# Side-chain replacements in a minibinder against a DinB-like protein

The target was a bacterial DinB-like domain-containing protein. Its site comprised a helical surface and a loop, and the binder was a 63-residue minibinder.

Target sequence: MDIKREFLRHAVARLAYRGGKAVQGAPPNFSDFRAGEKTRTPGEILAHIGDLLDWALWLAKGENRGQISKPLPWEQEVARFFSELEKLDSYLASDEPLGFPAEKLFQGPIADALTHVGQIGILRRLAEAPVRGENYFKADIVIGRVGPEQSQKRFEFD

Starting binder: NNGPATLADYEEVLAAVEAEEDPREKALLLQAVIRRGEKPGAELSDEQMKQLRDMFPAYAFAN

Folding the sequences together gives this model.
């Protein structure tokens, strides 16, 4: 058992949980919301998150490859977000070797993706559709649960 | 121009990337030539394609 690999799978599950909260239930036209003249929209940020997760999977397979995508409609980028998490988790759950050190997979694409989830979160607040706060230390984050469906038991605050 | 990448395209993109200051724009320039280099009839060698592909992530994921 590789404990670094298990930790990465937990990080992926954390992205599904927190990312799912940030992107689900968004108001109409949230994808195009622009907080300021020179800021990225939630659609652009979510497309970038998808590209980071694709990059993470390439790195896991031993290739430093990726792409810059043109943003899809919001619901398609949300679907891509969960699809990329599933692919990455499936690879990490397999016996296939990691092509780069696990800490680099976290340090680069995975940690960057989480920071961008935070950016979407603040944009929700600025768009007057905030995500509820939660004690994420207590959140029911489960390795291998990387889809849009998460525990109904939440530790949220108003 | 969506045709297969030529040797001139390879030389031009390296110069354009060097001249460009914005990492995202550097990455977009590289991506365009890489995609054209993957087309049948492209003039780029495997070594040239590897070079472009290795440069791309350094700029694309700089933030």
């Amino acid at each position: 058992m590789d404990i670094k690999r298990e930790f990465l799978r937990h990080a992926v599950a954390r992205l599904a949980y927190r990312g799912g909260k940030a992107v689900q239930g968004a108001p109409p036209n949230f994808s195009d919301f622009r907080a300021g003249e020179k800021t990225r929209t939630p659609g652009e940020i979510l497309a970038h998150i998808g590209d980071l997760l694709d990059w993470a999977l390439w790195l896991a397979k031993g290739e430093n490859r990726g792409q810059i995508s043109k943003p899809l409609p919001w619901e398609q980028e949300v679907a891509r977000f969960f699809s990329e998490l599933e692919k990455l988790d499936s690879y990490l759950a397999s016996d296939e070797p990691l092509g780069f050190p696990a800490e680099k997979l976290f340090q680069g694409p995975i940690a960057d993706a989480l920071t961008h989830v935070g950016q979407i979160g603040i944009l929700r607040r600025l768009a007057e559709a905030p995500v509820r706060g939660e004690n994420y230390f207590k959140a029911d984050i489960v390795i291998g649960r990387v889809g849009p469906e998460q525990s109904q038991k939440r530790f949220e605050f108003d | 121009n969506n045709g297969p990448a030529t040797l001139a395209d390879y030389e031009e993109v390296l110069a354009a990337v060097e001249a460009e200051e914005d990492p995202r724009e550097k990455a977009l320039l590289l991506q365009a030539v890489i995609r054209r280099g993957e087309k049948p009839g492209a003039e780029l060698s495997d070594e040239q394609m590897k070079q472009l592909r290795d440069m791309f992530p350094a700029y694309a994921f700089a933030n």

Target H48, D51, L52, W55, D112 and H116 lay in the helices, and N64, R65, G66, Q67 and I68 in the loop. Initially, the binder's second helix touched target I68, while its third ran along the loop and reached target W55. All structures and outcomes here were computed, not measured.

## R24→L, Q31→K and F56→L

The predicted verdict on R24→L, Q31→K and F56→L was much weaker binding. Binder R24 had grazed target I68, Q31 had hydrogen-bonded to its backbone, and F56 had covered target G66, Q67 and I68. No reliable pose emerged, and no replacement could be blamed individually.

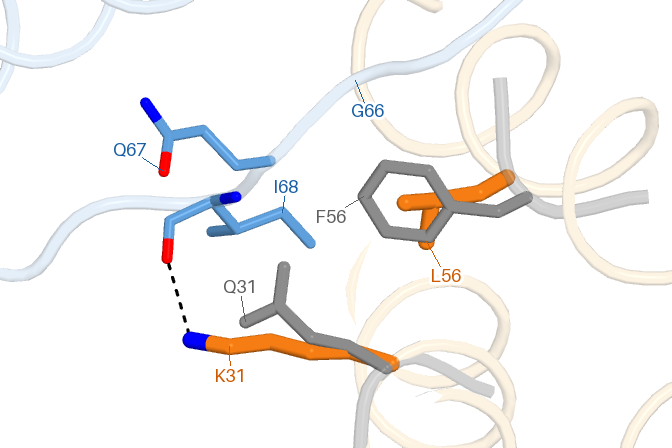
Binder F56→L and Q31→K near target G66, Q67 and I68, with old side chains gray, new ones orange and target residues blue. The close-ups each come from a single predicted structure, whose polar contacts are dashed; the description keeps to bonds found in a majority of the models.

## Q31→F and F56→L

Q31→F with F56→L strongly disfavored predicted binding, again leaving the pose uncertain. Phenylalanine could not supply glutamine's hydrogen bond to target I68, and leucine offered the loop less surface than a ring. Either loss may have mattered.

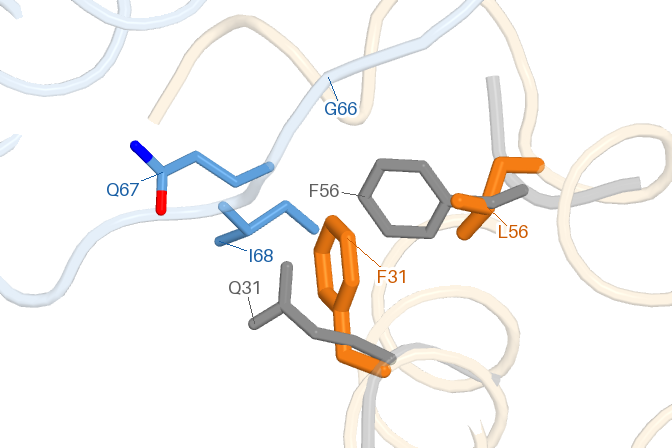
Binder Q31→F and F56→L, overlaid on the earlier pose, near target G66, Q67 and I68.

## R24→Q and F61→M

R24→Q with F61→M reduced predicted target engagement. Binder position 24 still only brushed target I68. In the third helix, M61 kept phenylalanine's contacts with target L52 and W55 but lost D51, and binder N63 lost its hydrogen bond to target H48. Flexible methionine may have filled this surface less well.

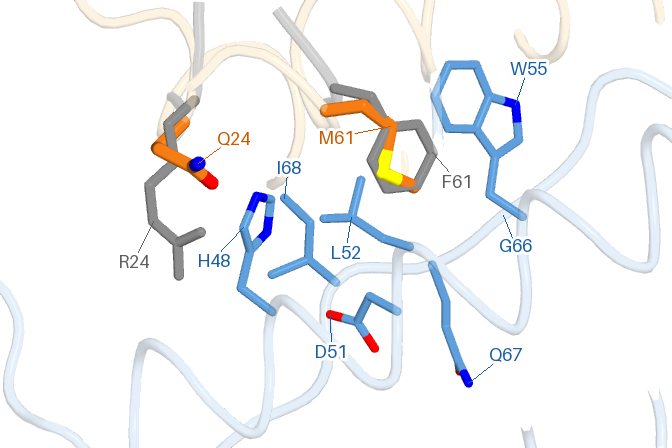
Binder F61→M and R24→Q with target H48, D51, L52, W55 and G66 to I68.

## F56→K

Swapping in F56→K left a far weaker predicted binder, with no dependable pose. This single replacement isolated position 56, suggesting that a flexible, charged chain could not substitute for the ring lying over target G66 to I68.

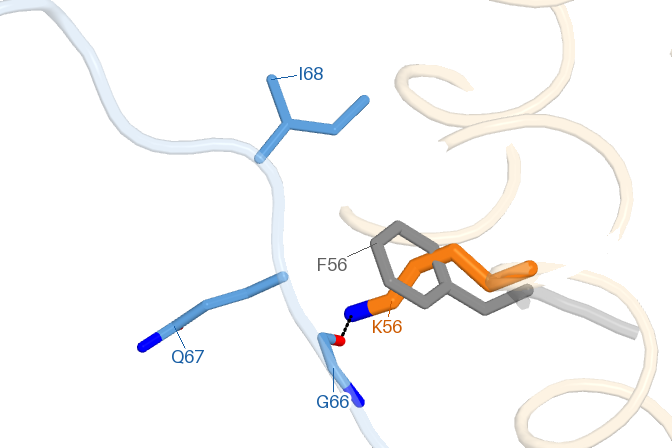
Binder F56→K near target G66, Q67 and I68.

## A27→S

The A27→S variant appeared, by prediction, to bind less strongly than the running best. Both residues, in the binder's second helix, barely reached target I68, so contacts did not explain the decline. Serine's lower helix propensity may have contributed.

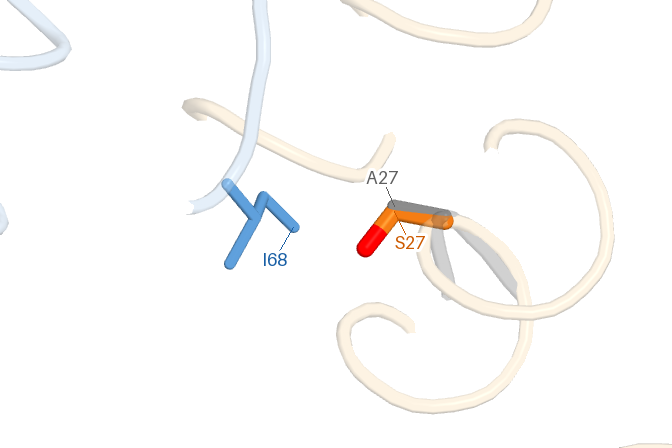
Binder A27→S beside target I68.

## P23→D and F56→Q

For P23→D with F56→Q, binding was expected to fall. Neither residue at binder position 23 touched the target steadily. Q56 only skimmed the loop that phenylalanine had covered, and binder N63 lost its bond to target H48. Thinner packing was the likelier cause. The starting design remained the running best.

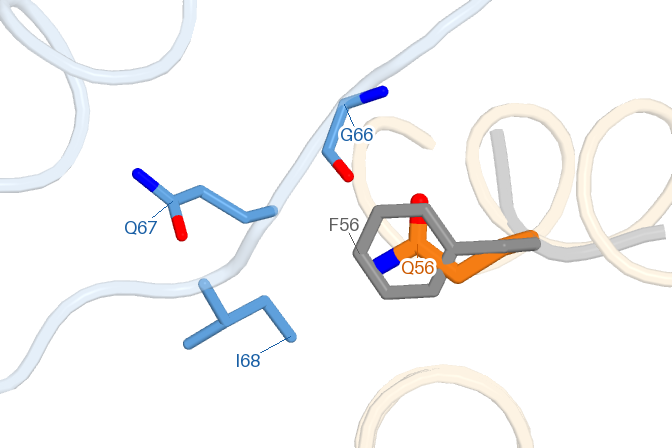
Binder F56→Q near target G66, Q67 and I68.

## N63→E

The computed verdict on N63→E was improved binding. At the binder's C-terminus, asparagine had hydrogen-bonded to target H48 alone. Glutamate bonded to both H48 and H116 and packed against target D112 and H116. Its longer reach and carboxylate apparently suited the histidine pair enough to outweigh the like charge of D112. This design became the running best.

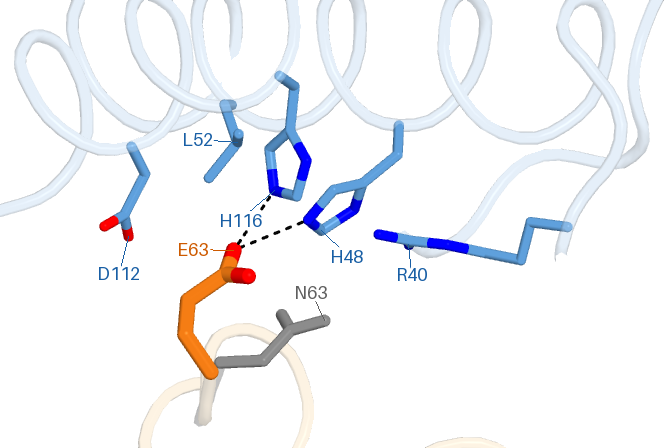
Binder N63→E with target R40, H48, L52, D112 and H116.

## R24→Q, A27→L and R53→E

Together, R24→Q, A27→L and R53→E heavily disfavored modelled binding, and no trustworthy pose was found. Binder R24 had packed against target I68, with A27 at its edge, while R53 had rested on the like-charged target R65. Glutamate should have complemented R65, so crowding by leucine or lost arginine packing may have dominated.

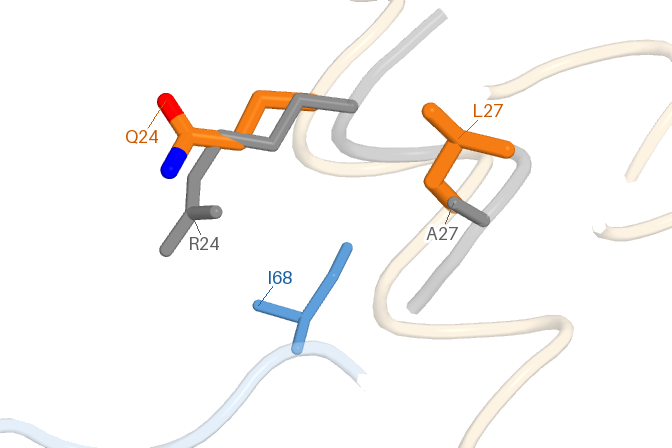
Binder R24→Q and A27→L, overlaid on the earlier pose, beside target I68.

## R53→K and P57→I

R53→K with P57→I improved predicted engagement. In the binder's third helix, K53 still packed on target R65, without arginine's close charge opposition. Proline had touched only target N64, whereas I57 also reached W55 and R65. Wider packing, eased repulsion or a more regular helix could each have helped. Both replacements were carried forward.

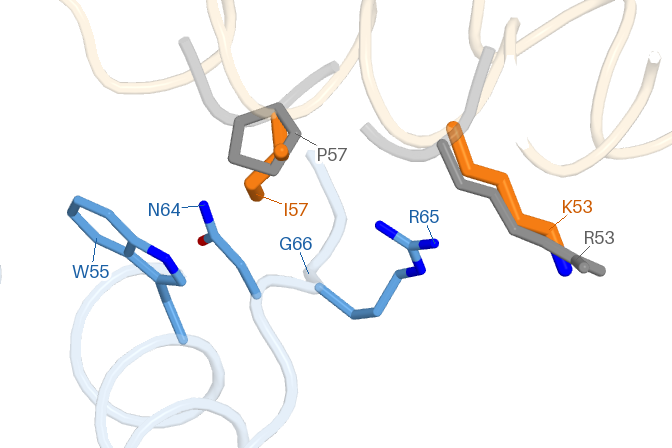
Binder P57→I and R53→K with target W55, N64, R65 and G66.

## R24→H and F56→Y

Introducing R24→H and F56→Y gave a much weaker predicted binder. Binder H24 packed more fully on target I68 than arginine had. Y56 hydrogen-bonded to the I68 backbone but kept packing only with target Q67. Binder Q31 lost its own bond to that backbone, and L28 lost its I68 contact. The added hydroxyl may have displaced a better arrangement.

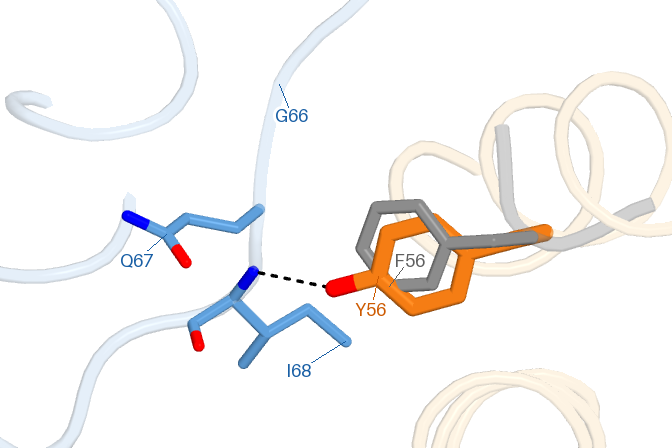
Binder F56→Y near target G66, Q67 and I68.

## I57→T

The I57→T variant was predicted to bind about as strongly as the running best. Threonine, branched like isoleucine, kept the contacts with target W55, N64 and R65 and added a hydrogen bond to N64. Binder D54 also bonded to N64, while binder E38 took over its salt bridge with target R65 and K53 stopped packing there. Gains and losses apparently balanced, and I57 was retained.

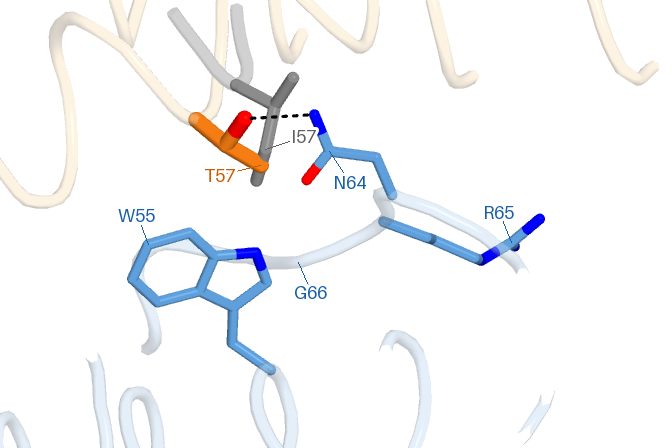
Binder I57→T with target W55, N64, R65 and G66.

## D54→E

For D54→E, binding was expected to fall sharply. Aspartate, in the binder's third helix, had formed a salt bridge with target R65. Glutamate made no stable target contact, and binder K53 also left R65. With charge unchanged, side-chain length seemed to be the issue.

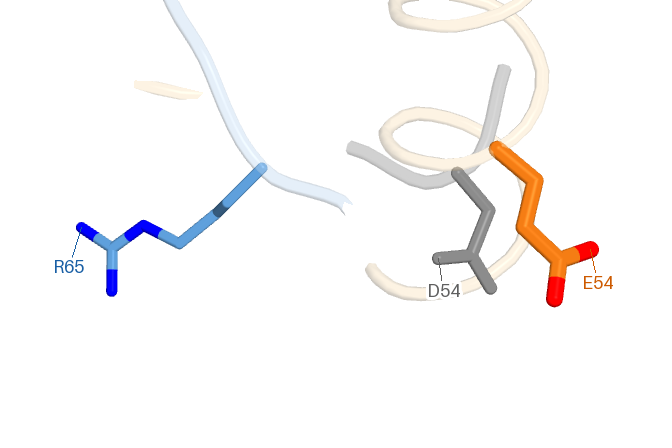
Binder D54→E near target R65.

## L28→N and I57→L

The modelled verdict on L28→N with I57→L was much worse binding. Polar N28 barely met target I68, where leucine had packed. L57 kept target N64 and R65 but lost W55, and binder K53 and D54 both disengaged from R65. Poorer coverage of either hydrophobic target residue could have been responsible.

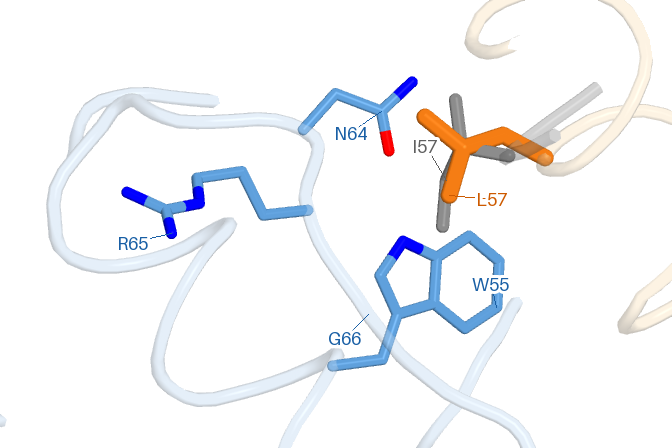
Binder I57→L with target W55, N64, R65 and G66.

## F56→L and E63→Y

F56→L with E63→Y greatly disfavored predicted binding. L56 only grazed target G66 and I68, and binder L28 lost I68 as well. Bulky Y63 made neither of glutamate's hydrogen bonds to target H48 and H116. Two separate parts of the interface thus loosened together.

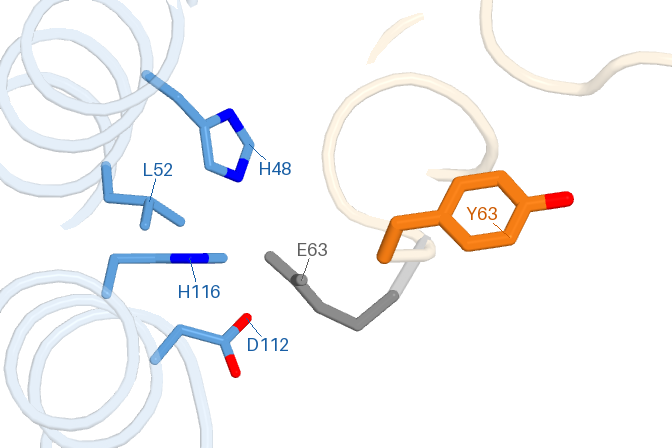
Binder E63→Y with target H48, L52, D112 and H116.

## R35→K, A42→S and K53→N

R35→K, A42→S and K53→N together lowered predicted engagement. Binder position 35 lost its faint contact with target Q67 and I68, and loop position 42 stayed clear of the target. N53 traded packing on target R65 for a hydrogen bond to the target N64 backbone, and the R65 salt bridge passed from binder D54 to E38. These shifts did not clearly explain the decline, and the running best was unchanged.

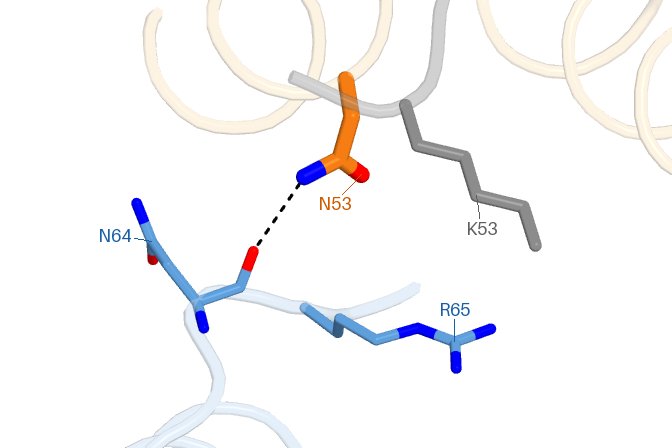
Binder K53→N near target N64 and R65.

## A8→E, K53→N and I57→T

Swapping in A8→E, K53→N and I57→T produced a stronger predicted binder. Position 8, in the binder's first helix, made no steady target contact before or after. N53 only brushed target N64 and R65. T57 kept isoleucine's packing and, along with binder D54, hydrogen-bonded to N64, while binder E38 replaced D54 as partner to R65. I57→T alone had been neutral and K53→N had appeared in a poorer design, so no single replacement could be credited. All three were kept.

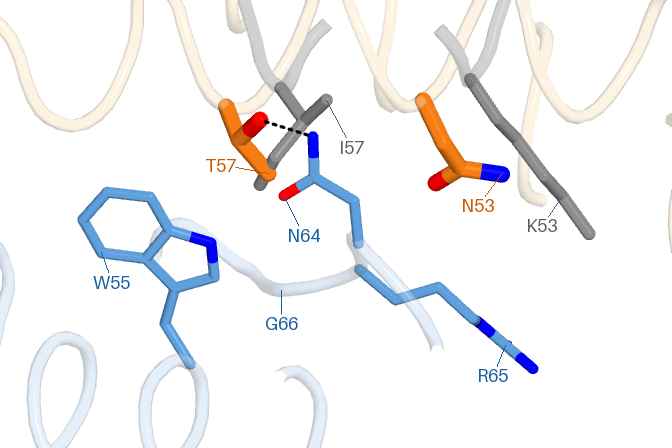
Binder I57→T and K53→N with target W55, N64, R65 and G66.

## The final design

That design was the best overall, differing from the start by A8→E, R53→N, P57→T and N63→E. Its interface was modelled with confidence, and its predicted binding was far better than the starting design's.

Final binder: NNGPATLEDYEEVLAAVEAEEDPREKALLLQAVIRRGEKPGAELSDEQMKQLNDMFTAYAFAE

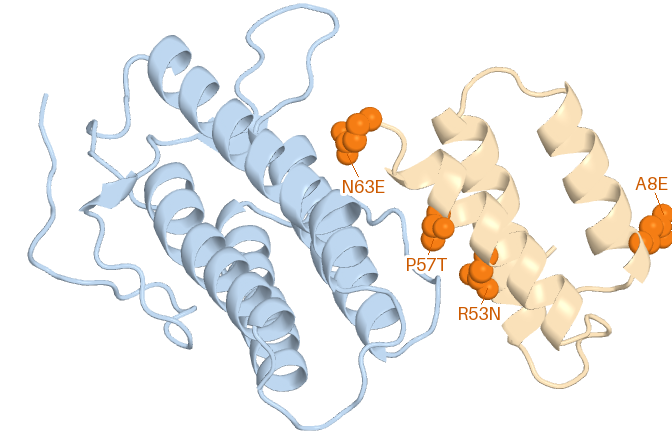
The final complex, with the target pale blue, the binder pale orange and side chains that differ from the start as orange spheres.

## What the target wanted

The predictions favored phenylalanine at binder position 56, over target G66 to I68. Every design replacing it fared worse, although only lysine was tested alone. Binder R24, L28 and A60 added packing around target I68, Q31 bonded to its backbone, and alanine was preferred to serine at position 27. On the target's helices, the predictions favored glutamate at binder position 63, bridging H48 and H116, and were consistent with an aromatic ring at 61 against L52 and W55.

Around target N64 and R65, they favored a β-branched isoleucine or threonine at binder position 57 that reached W55, a short aspartate at 54, and an acidic partner for R65 from D54 or E38. Designs that lengthened D54 or thinned the packing on I68 were disfavored, and a new hydrogen bond did not by itself ensure better predicted binding.